Antibody Fv design against a FeoA-like protein from Nostocales

The target is a ferrous iron transporter FeoA-like domain-containing protein, or possibly one domain of it: MFTPFSVMGCSLELLKSGECGIVTVCKTQDEIIRKKLISMGIKTGNVITVEQQFPTFMIKCGTLSMTIDRETARAIYVRVVEA

The starting binder is an antibody Fv: VH: QVQLQQSGPGLVKPSGTLSLTCAVSGASSSSLFNASWVRQSPGRGLEWIGGILLGRFTNYSPSLKSRVTMSVDQPKNQFSLHLTSVTAADTAVYYCARAEGSRPYWGQGTLVTVSS VL: DIQLTQSPSSLSVSVGDRVTITCRASQADEEFLAWYQQKPGKAPKLLLYAASTLQSGVPSRFSGSGSGTDFTLTISSLQPEDFATYYCQHALEKVFFGGGTKVEIK

Computed backbone of the complex, before any changes:
């Protein structure tokens, strides 16, 4: 969960296909994005795997695969786990 | 078990470039770098300079980002710091650090003095 | 990004005293706030993370509390080895440290 004094993680947007992360925080001041995150069920502790970066950003969260826009992916911060 | 060994010169002339290297041994992963450079000047305190994740994501302190670069040599399991255009304000003890989960591991520290 | 303001900057205390150090973050920071101890000539030692979680091997006299923007580090009964400088830290995508609190013998 916590990683001391180094880059704790990165925005989900920056992960490549097949890379996996555990959500540490969702950071946004945009109410539209916040509502999207709630409706998608994405919160701290969820495990996300990037399935596809291009042409659309696709993720797996739990058993569900979903497309998300890059602005929403940018708001999701993850602790990257080694594959 | 994890050990960090720093190398690099301890004296740098003003307007020059500070360059340090940190060699990592005993780490369990060959592909993941969660590593940082931190400095501490006399009487001031700890200041994070920048970090690298997965050997490719660099993130730098906002106050230093215009003068700092970091790089990784994955085959040698080493990472380096370059800080350009140094002044006396950059005189400090420099530490490299690597995280393994929540546990920090530190290099031995290098006093770098910026002086004519 | 996040500003961390520690207070006091120093304090003079005796062995056995209860010591409280505060850290104020410019944004809510509970999950990403840590506390470090540093003695002269040595690298910092992690004491607590996530505001209140004790790192393995750290004595139970150290505790952390706080939520939102206000956090405290408490040493319940100061020991001779606890004279040191203490720092709070935020670490997410970037890392910020507080200015430090020097705990010295009275």
């Amino acid at each position: 969960m916590f990683t001391p004094f180094s880059v704790m993680g990165c925005s989900l947007e920056l992960l490549k296909s097949g890379e996996c992360g555990i959500v540490t925080v969702c950071k946004t001041q945009d109410e539209i994005i916040r509502k999207k995150l709630i409706s998608m069920g994405i919160k701290t502790g969820n495990v996300i795997t990037v399935e596809q970066q291009f042409p659309t950003f696709m993720i797996k969260c739990g058993t569900l695969s979903m497309t998300i826009d890059r602005e929403t992916a940018r708001a999701i911060y993850v602790r990257v786990v080694e594959a | 078990q994890v050990q960090l060994q720093q190398s690099g010169p301890g004296l740098v002339k003003p307007s020059g470039t500070l360059s340090l290297t940190c060699a990592v041994s005993g780490a369990s992963s060959s592909s993941l770098f969660n590593a940082s450079w931190v400095r501490q000047s006399p009487g001031r305190g700890l200041e994070w300079i920048g970090g690298i994740l997965l050997g490719r994501f660099t993130n730098y302190s906002p106050s230093l980002k215009s003068r700092v670069t970091m790089s990784v040599d994955q085959p040698k399991n080493q990472f380096s710091l370059h800080l350009t255009s140094v002044t006396a304000a950059d005189t400090a003890v420099y530490y490299c650090a690597r995280a393994e989960g929540s546990r920090p591991y530190w290099g031995q520290g290098t006093l770098v003095t910026v002086s004519s | 990004d996040i500003q961390l303001t520690q207070s006091p900057s120093s304090l003079s205390v005796s062995v056995g005293d209860r010591v409280t150090i505060t850290c104020r973050a410019s944004q809510a920071d509970e999950e990403f706030l840590a506390w470090y101890q540093q003695k002269p000539g040595k690298a910092p030692k992690l004491l607590l993370y996530a505001a209140s979680t004790l790192q393995s091997g750290v004595p139970s006299r150290f505790s952390g509390s706080g939520s939102g923007t206000d956090f405290t580090l408490t040493i319940s009964s100061l020991q001779p080895e606890d004279f040191a400088t203490y720092y709070c830290q935020h670490a997410l995508e970037k890392v910020f440290f507080g200015g430090g609190t020097k705990v010295e013998i009275k």

The site centres on the target's N-terminal loop, with Cys10, Leu14, Lys16 and Glu19 beyond it and the C-terminal segment nearby. At the start, target Phe2 lies against the light chain, Pro4 against CDR-H3, and Phe5 between the two chains, while CDR-H2 covers Cys10, Leu14 and Val80.

Binder residues are marked heavy or light and numbered sequentially along each chain; unmarked residues belong to the target. All structures and binding changes here are computed, and none has been confirmed by measurement.

1. With heavy Ser36→Pro, Leu54→Phe and Ser102→Thr, the complex is predicted to hold about as before. Heavy Pro36 trades Ser6 for Phe5, heavy Phe54 adds Gly9 and Cys10 to its Val80 contact, and heavy Thr102 reaches Met1. Light Val95, however, loses Ser6. The extra packing brings no net gain, and the starting sequence remains the working design.

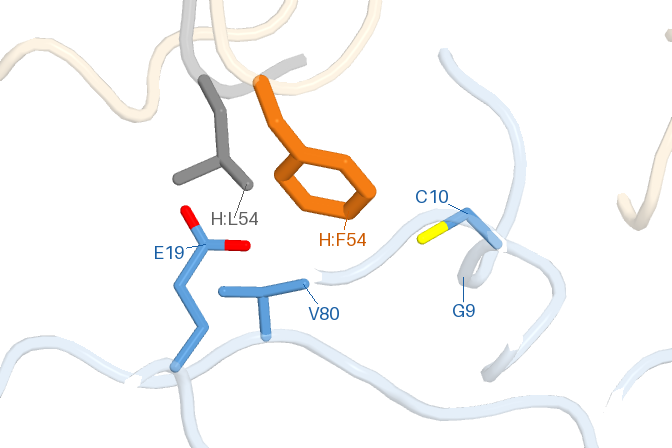
Heavy Leu54→Phe near Gly9, Cys10, Glu19 and Val80, with the old side chain gray, the new one orange and target residues blue. Here and below, any dashes link polar atoms that lie close in one sampled model; some don't hold up in repeat predictions, and the text doesn't count them.

2. Relative to the working design, light Leu92→Trp is predicted to bind better. In CDR-L3, the leucine touched Val25, whereas the tryptophan lies against Thr24 and Arg79. Engaging Arg79 may be what helps, since an aromatic ring suits arginine's flat, charged end. Hydrogen bonds also appear from heavy Arg56 to the Leu14 backbone and from the heavy Gly101 backbone to Glu82. The substitution is carried forward.

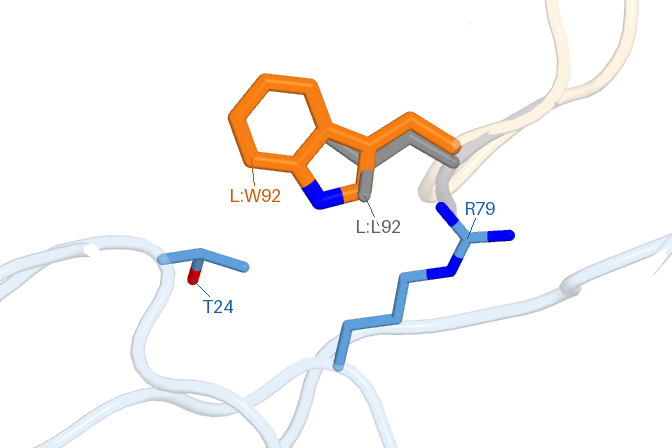
Light Leu92→Trp beside Thr24 and Arg79, with the old binder laid onto the new pose.

3. The light Phe32→Tyr variant's predicted binding parallels that of the working design. This CDR-L1 phenylalanine has no lasting target contact by now, and the tyrosine rests on Arg79. That contact apparently adds little here, and the substitution is set aside.

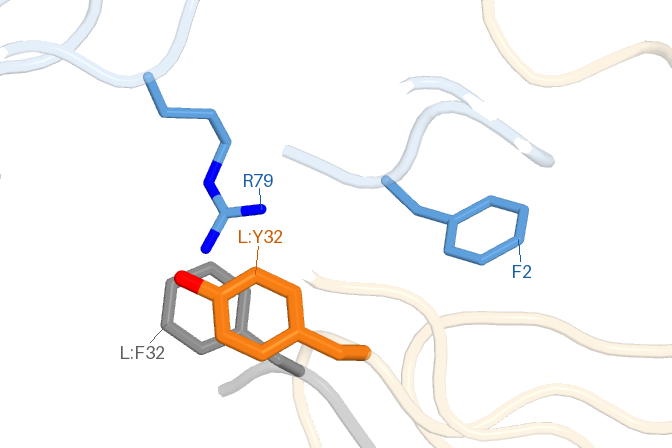
Light Phe32→Tyr with Phe2 and Arg79.

4. With heavy Arg56→Met and Ser102→Thr, the binder is expected to hold the target far more loosely. No reliable pose emerges. Heavy Arg56 forms a salt bridge with Glu19, bonds to the Leu14 backbone and lies along Lys16 despite their like charges. Methionine can supply neither polar interaction. That loss is the likelier cause, though it is not isolated, since heavy Thr102 also appears in the neutral first variant. Both are dropped.

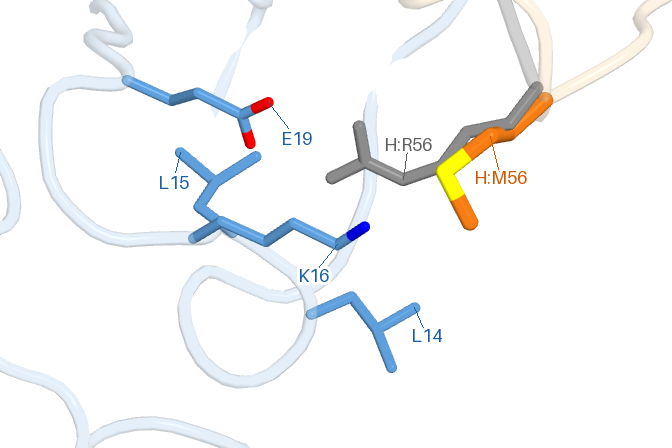
Heavy Arg56→Met laid onto the earlier pose, near Leu14, Lys16 and Glu19.

5. Owing to heavy Asn34→Gly and light Tyr49→Thr, the complex is predicted to weaken. Heavy Asn34, in CDR-H1, touches Thr3 and Phe5 and bonds to the Pro4 backbone, while framework light Tyr49 covers Phe2. The variant's pose is uncertain, but shrinking either side chain could leave the N-terminal loop less supported. Neither change is kept.

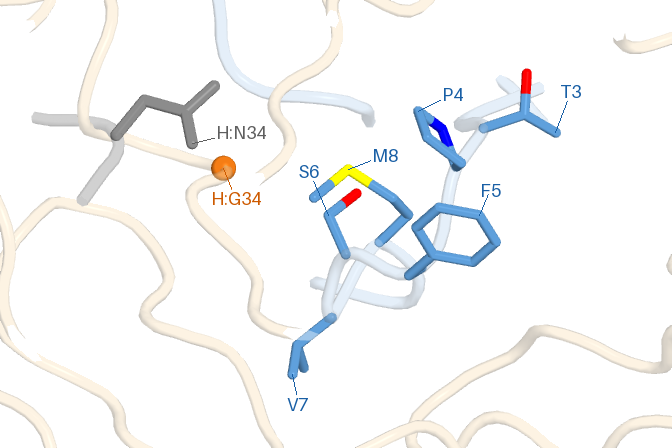
Heavy Asn34→Gly beside the stretch from Thr3 to Met8.

6. Compared with the working design, heavy Asn34→Ala with Arg103→Gly is expected to bind about the same. The pose shifts. Heavy Ala34 touches Phe2, Thr3 and Pro4 without the old hydrogen bond, which suggests that bond is dispensable. Heavy position 103 only grazes the target either way. Heavy Phe33 leaves Val80, Val81 and Glu82, while heavy Leu32 picks up Glu19 and Val80. The working design stands.

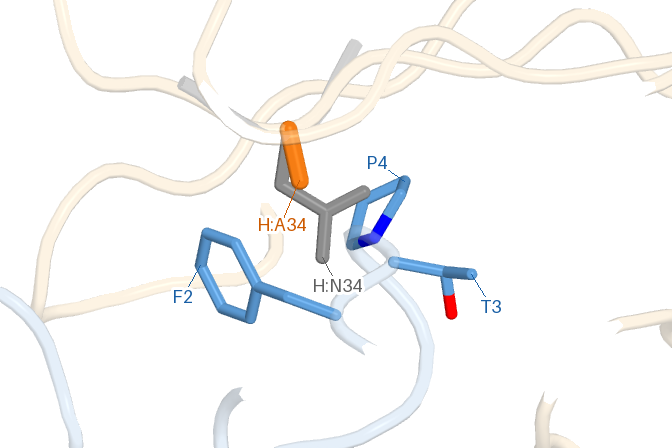
Heavy Asn34→Ala near Phe2, Thr3 and Pro4, with the old binder laid onto the new pose.

7. The variant with heavy Asn34→Ile and light Trp92→Asp is predicted to outperform the working design. Heavy Ile34 gives up the hydrogen bond but keeps Thr3 and Phe5, whose ring suits a nonpolar neighbour. Light Asp92 replaces aromatic packing with a salt bridge to Arg79 and pairs backbone to backbone with Val7. Light Glu31 also bonds to the Met1 backbone. Either substitution could account for the gain, and both are carried forward.

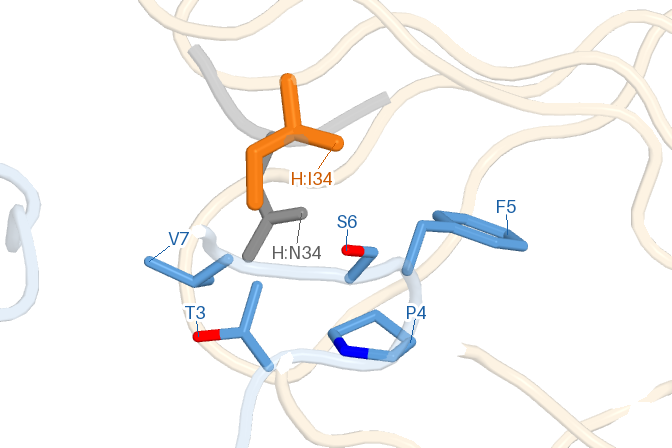
Heavy Asn34→Ile beside the stretch from Thr3 to Val7.

8. With heavy Leu54→Asn, light Phe32→Tyr and light Ala91→Ser, the modelled hold on the target is far looser. In the working design, heavy Leu54 touches Glu19 and Val80, light Phe32 now meets Arg79, and light Ala91 skims Phe2 to Pro4. All three become more polar, but without a dependable pose the cause remains unclear. The combination is set aside.

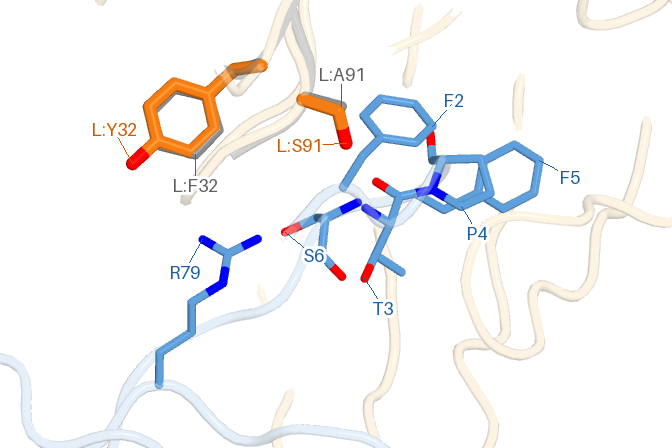
Light Ala91→Ser and Phe32→Tyr laid onto the earlier pose, near Phe2 to Ser6 and Arg79.

9. Owing to heavy Phe33→Arg, the modelled complex weakens. The CDR-H1 phenylalanine spans Val80, Val81 and Glu82, whereas arginine keeps only Glu82 and forms no salt bridge with it. A charged side chain is probably a poor cover for the valines, and it is not kept.

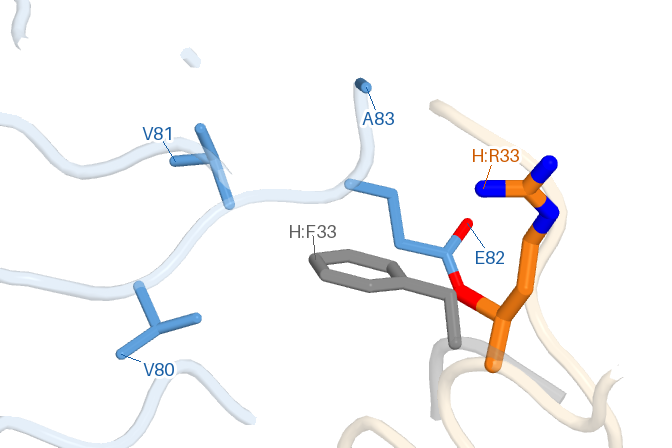
Heavy Phe33→Arg beside Val80, Val81, Glu82 and Ala83.

10. Relative to the working design, heavy Ser31→Gly with light Leu33→Phe is predicted to bind worse. Neither position has a stable target contact before or after, so the effect seems indirect. Heavy Phe33 loses its hold on Val80 to Glu82, while heavy Leu32 gains Glu82 and heavy Phe57 gains Leu15. Glycine may loosen CDR-H1, or the larger light-chain residue may disturb its own loop. Both are dropped.

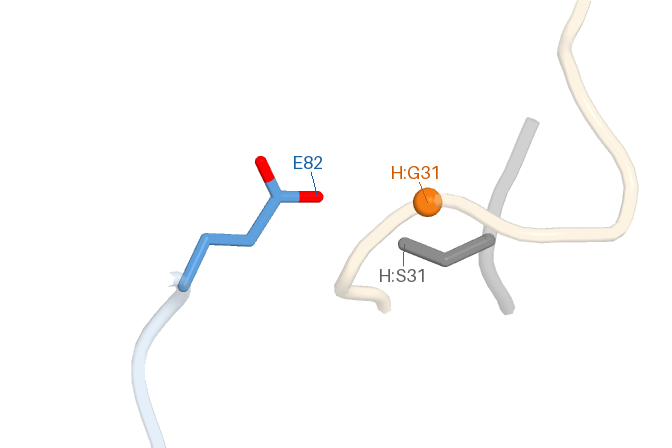
Heavy Ser31→Gly near Glu82, with the old binder laid onto the new pose.

11. The variant with heavy Phe33→Tyr and Leu54→Asn is expected to match the working design. Heavy Tyr33 disengages, but heavy Ser30 bonds to Glu82, heavy Ser31 bonds to the Ala83 backbone, and heavy Leu32 meets Val81. Heavy Asn54 exchanges packing for a hydrogen bond to Glu19. Bonds from heavy Asn59 to Ser6 and heavy Gly101 to Glu82 disappear. Gains and losses seem to cancel, and the working design is unchanged.

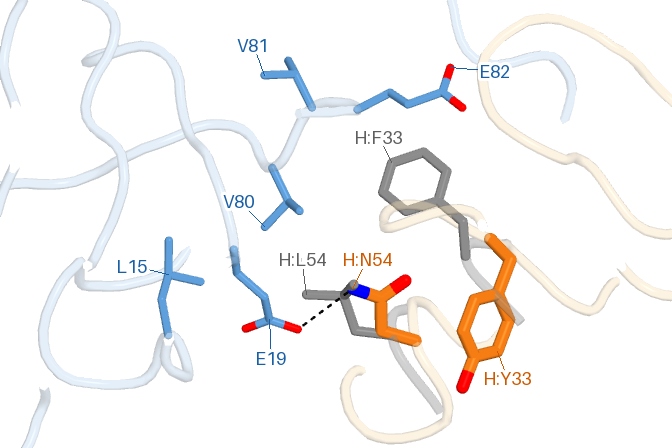
Heavy Leu54→Asn and Phe33→Tyr near Glu19 and Val80 to Glu82.

12. With heavy Leu54→Gly and Arg103→Asp, binding is predicted to be much looser. No convincing pose is found. Glycine removes the side chain facing Glu19 and Val80, and aspartate reverses a CDR-H3 charge at a position that only brushes Pro4. Either might be responsible, and neither is kept.

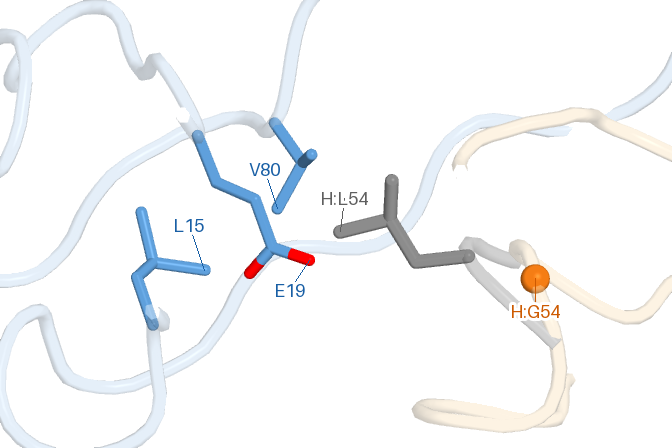
Heavy Leu54→Gly laid onto the earlier pose, near Leu15, Glu19 and Val80.

13. Owing to heavy Arg103→Ile and light Glu93→His, the complex is expected to weaken. Heavy position 103 still grazes Pro4, and light position 93 keeps its backbone bond to Ser6, so their own contacts do not explain the decline. Elsewhere, heavy Phe33 releases Val80 to Glu82, and heavy Leu32 takes over Val81 and Glu82. The pair is dropped.

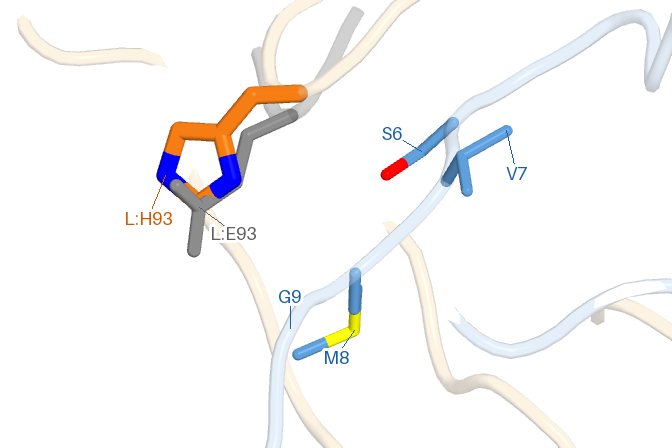
Light Glu93→His beside Ser6, Val7, Met8 and Gly9.

14. Against the working design, heavy Phe57→Ile with light Phe32→Tyr and Lys94→Gly is expected to bind better. Heavy Ile57 keeps Leu14 and trades Met8 for Cys10, still a nonpolar pairing. Light Tyr32 retains Arg79, adds Phe2 and bonds to the Met1 backbone. Light position 94 remains peripheral. Heavy Leu32 replaces heavy Phe33 across Val80 to Glu82, so that patch stays covered. All three are carried forward, with the credit unassigned.

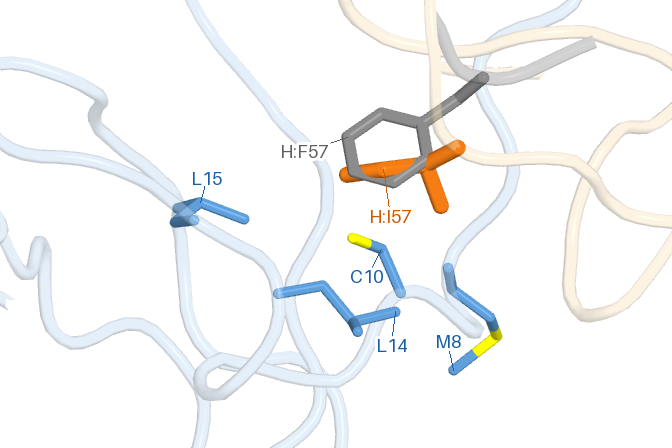
Heavy Phe57→Ile near Met8, Cys10, Leu14 and Leu15.

15. The variant with heavy Leu54→Asn and light Ala91→Ser is predicted to outperform the working design. Heavy Asn54 swaps packing on Leu15, Glu19 and Val80 for a hydrogen bond to Glu19. Light Ser91 keeps its backbone bond to Arg79, and its hydroxyl allows further bonds to Arg79 and the Ser6 backbone. Heavy Ser31 gains a bond to the Ala83 backbone and heavy Val38 meets Phe5, while heavy Leu53 loses Cys10. Both substitutions are carried forward. Variant 8's three changes are now all present, so their effect appears to depend on heavy Ile57, light Gly94 or both.

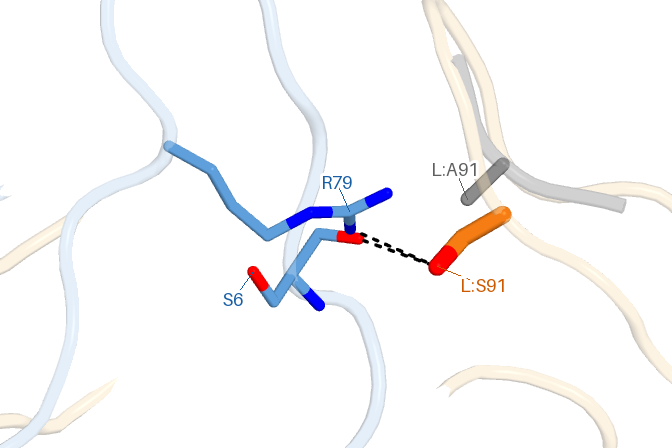
Light Ala91→Ser with Ser6 and Arg79.

16. With heavy Ser31→Asp, heavy Leu53→Phe and light Gly94→Ala, the predicted grip is far looser. The pose cannot be placed with confidence. Aspartate could repel the acidic C-terminus where heavy Ser31 bonds to Ala83, and phenylalanine could crowd Val80 where heavy Leu53 sits. Alanine could restrict CDR-L3 near Val7. These possibilities cannot be separated, and all three changes are dropped.

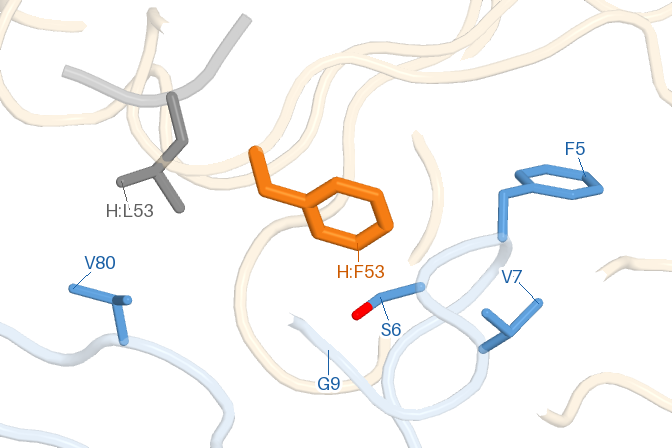
Heavy Leu53→Phe laid onto the earlier pose, near Phe5 to Val7, Gly9 and Val80.

Variant 15 is the best overall, with a confidently modelled interface and far better predicted binding than the start. It carries heavy Asn34→Ile, Leu54→Asn and Phe57→Ile, and light Phe32→Tyr, Ala91→Ser, Leu92→Asp and Lys94→Gly.

Its sequence is: VH: QVQLQQSGPGLVKPSGTLSLTCAVSGASSSSLFIASWVRQSPGRGLEWIGGILNGRITNYSPSLKSRVTMSVDQPKNQFSLHLTSVTAADTAVYYCARAEGSRPYWGQGTLVTVSS VL: DIQLTQSPSSLSVSVGDRVTITCRASQADEEYLAWYQQKPGKAPKLLLYAASTLQSGVPSRFSGSGSGTDFTLTISSLQPEDFATYYCQHSDEGVFFGGGTKVEIK

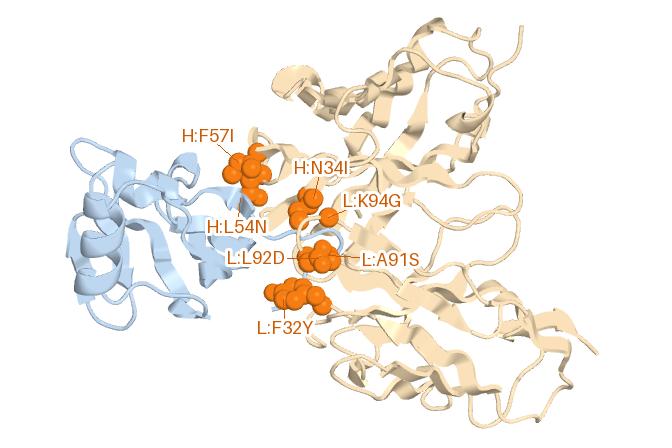
The final complex, with the target pale blue, the binder pale orange and side chains that differ from the start as orange spheres.

The predictions favor a largely nonpolar cradle for the target's N-terminal loop. Heavy Ile34, Val38 and Trp106 and light Val95 surround Phe5, heavy Ala99 and Pro104 meet Pro4, and light Tyr32 and Tyr49 cover Phe2. Aliphatic side chains suit the neighbouring patches, with heavy Ile57 on Cys10 and Leu14, and heavy Leu32 and Leu53 on Val80.

At the charged residues, the predictions favor polar partners: heavy Arg56 and Asn54 for Glu19, heavy Ser30 and Ser31 for Glu82 and the Ala83 backbone, and light Ser91 for Arg79. Light Asp92 ends up against Met8, so its earlier salt bridge seems optional.

The clearest thing to avoid is arginine at heavy 33, which is predicted to weaken binding on its own. Losing heavy Arg56 or light Tyr49, placing glycine at heavy 31, 34 or 54, and adding bulk at heavy 53 or negative charge at heavy 31 are also suspect, though seen only in combinations. A substitution that fares poorly in one background may still be favored once other positions change.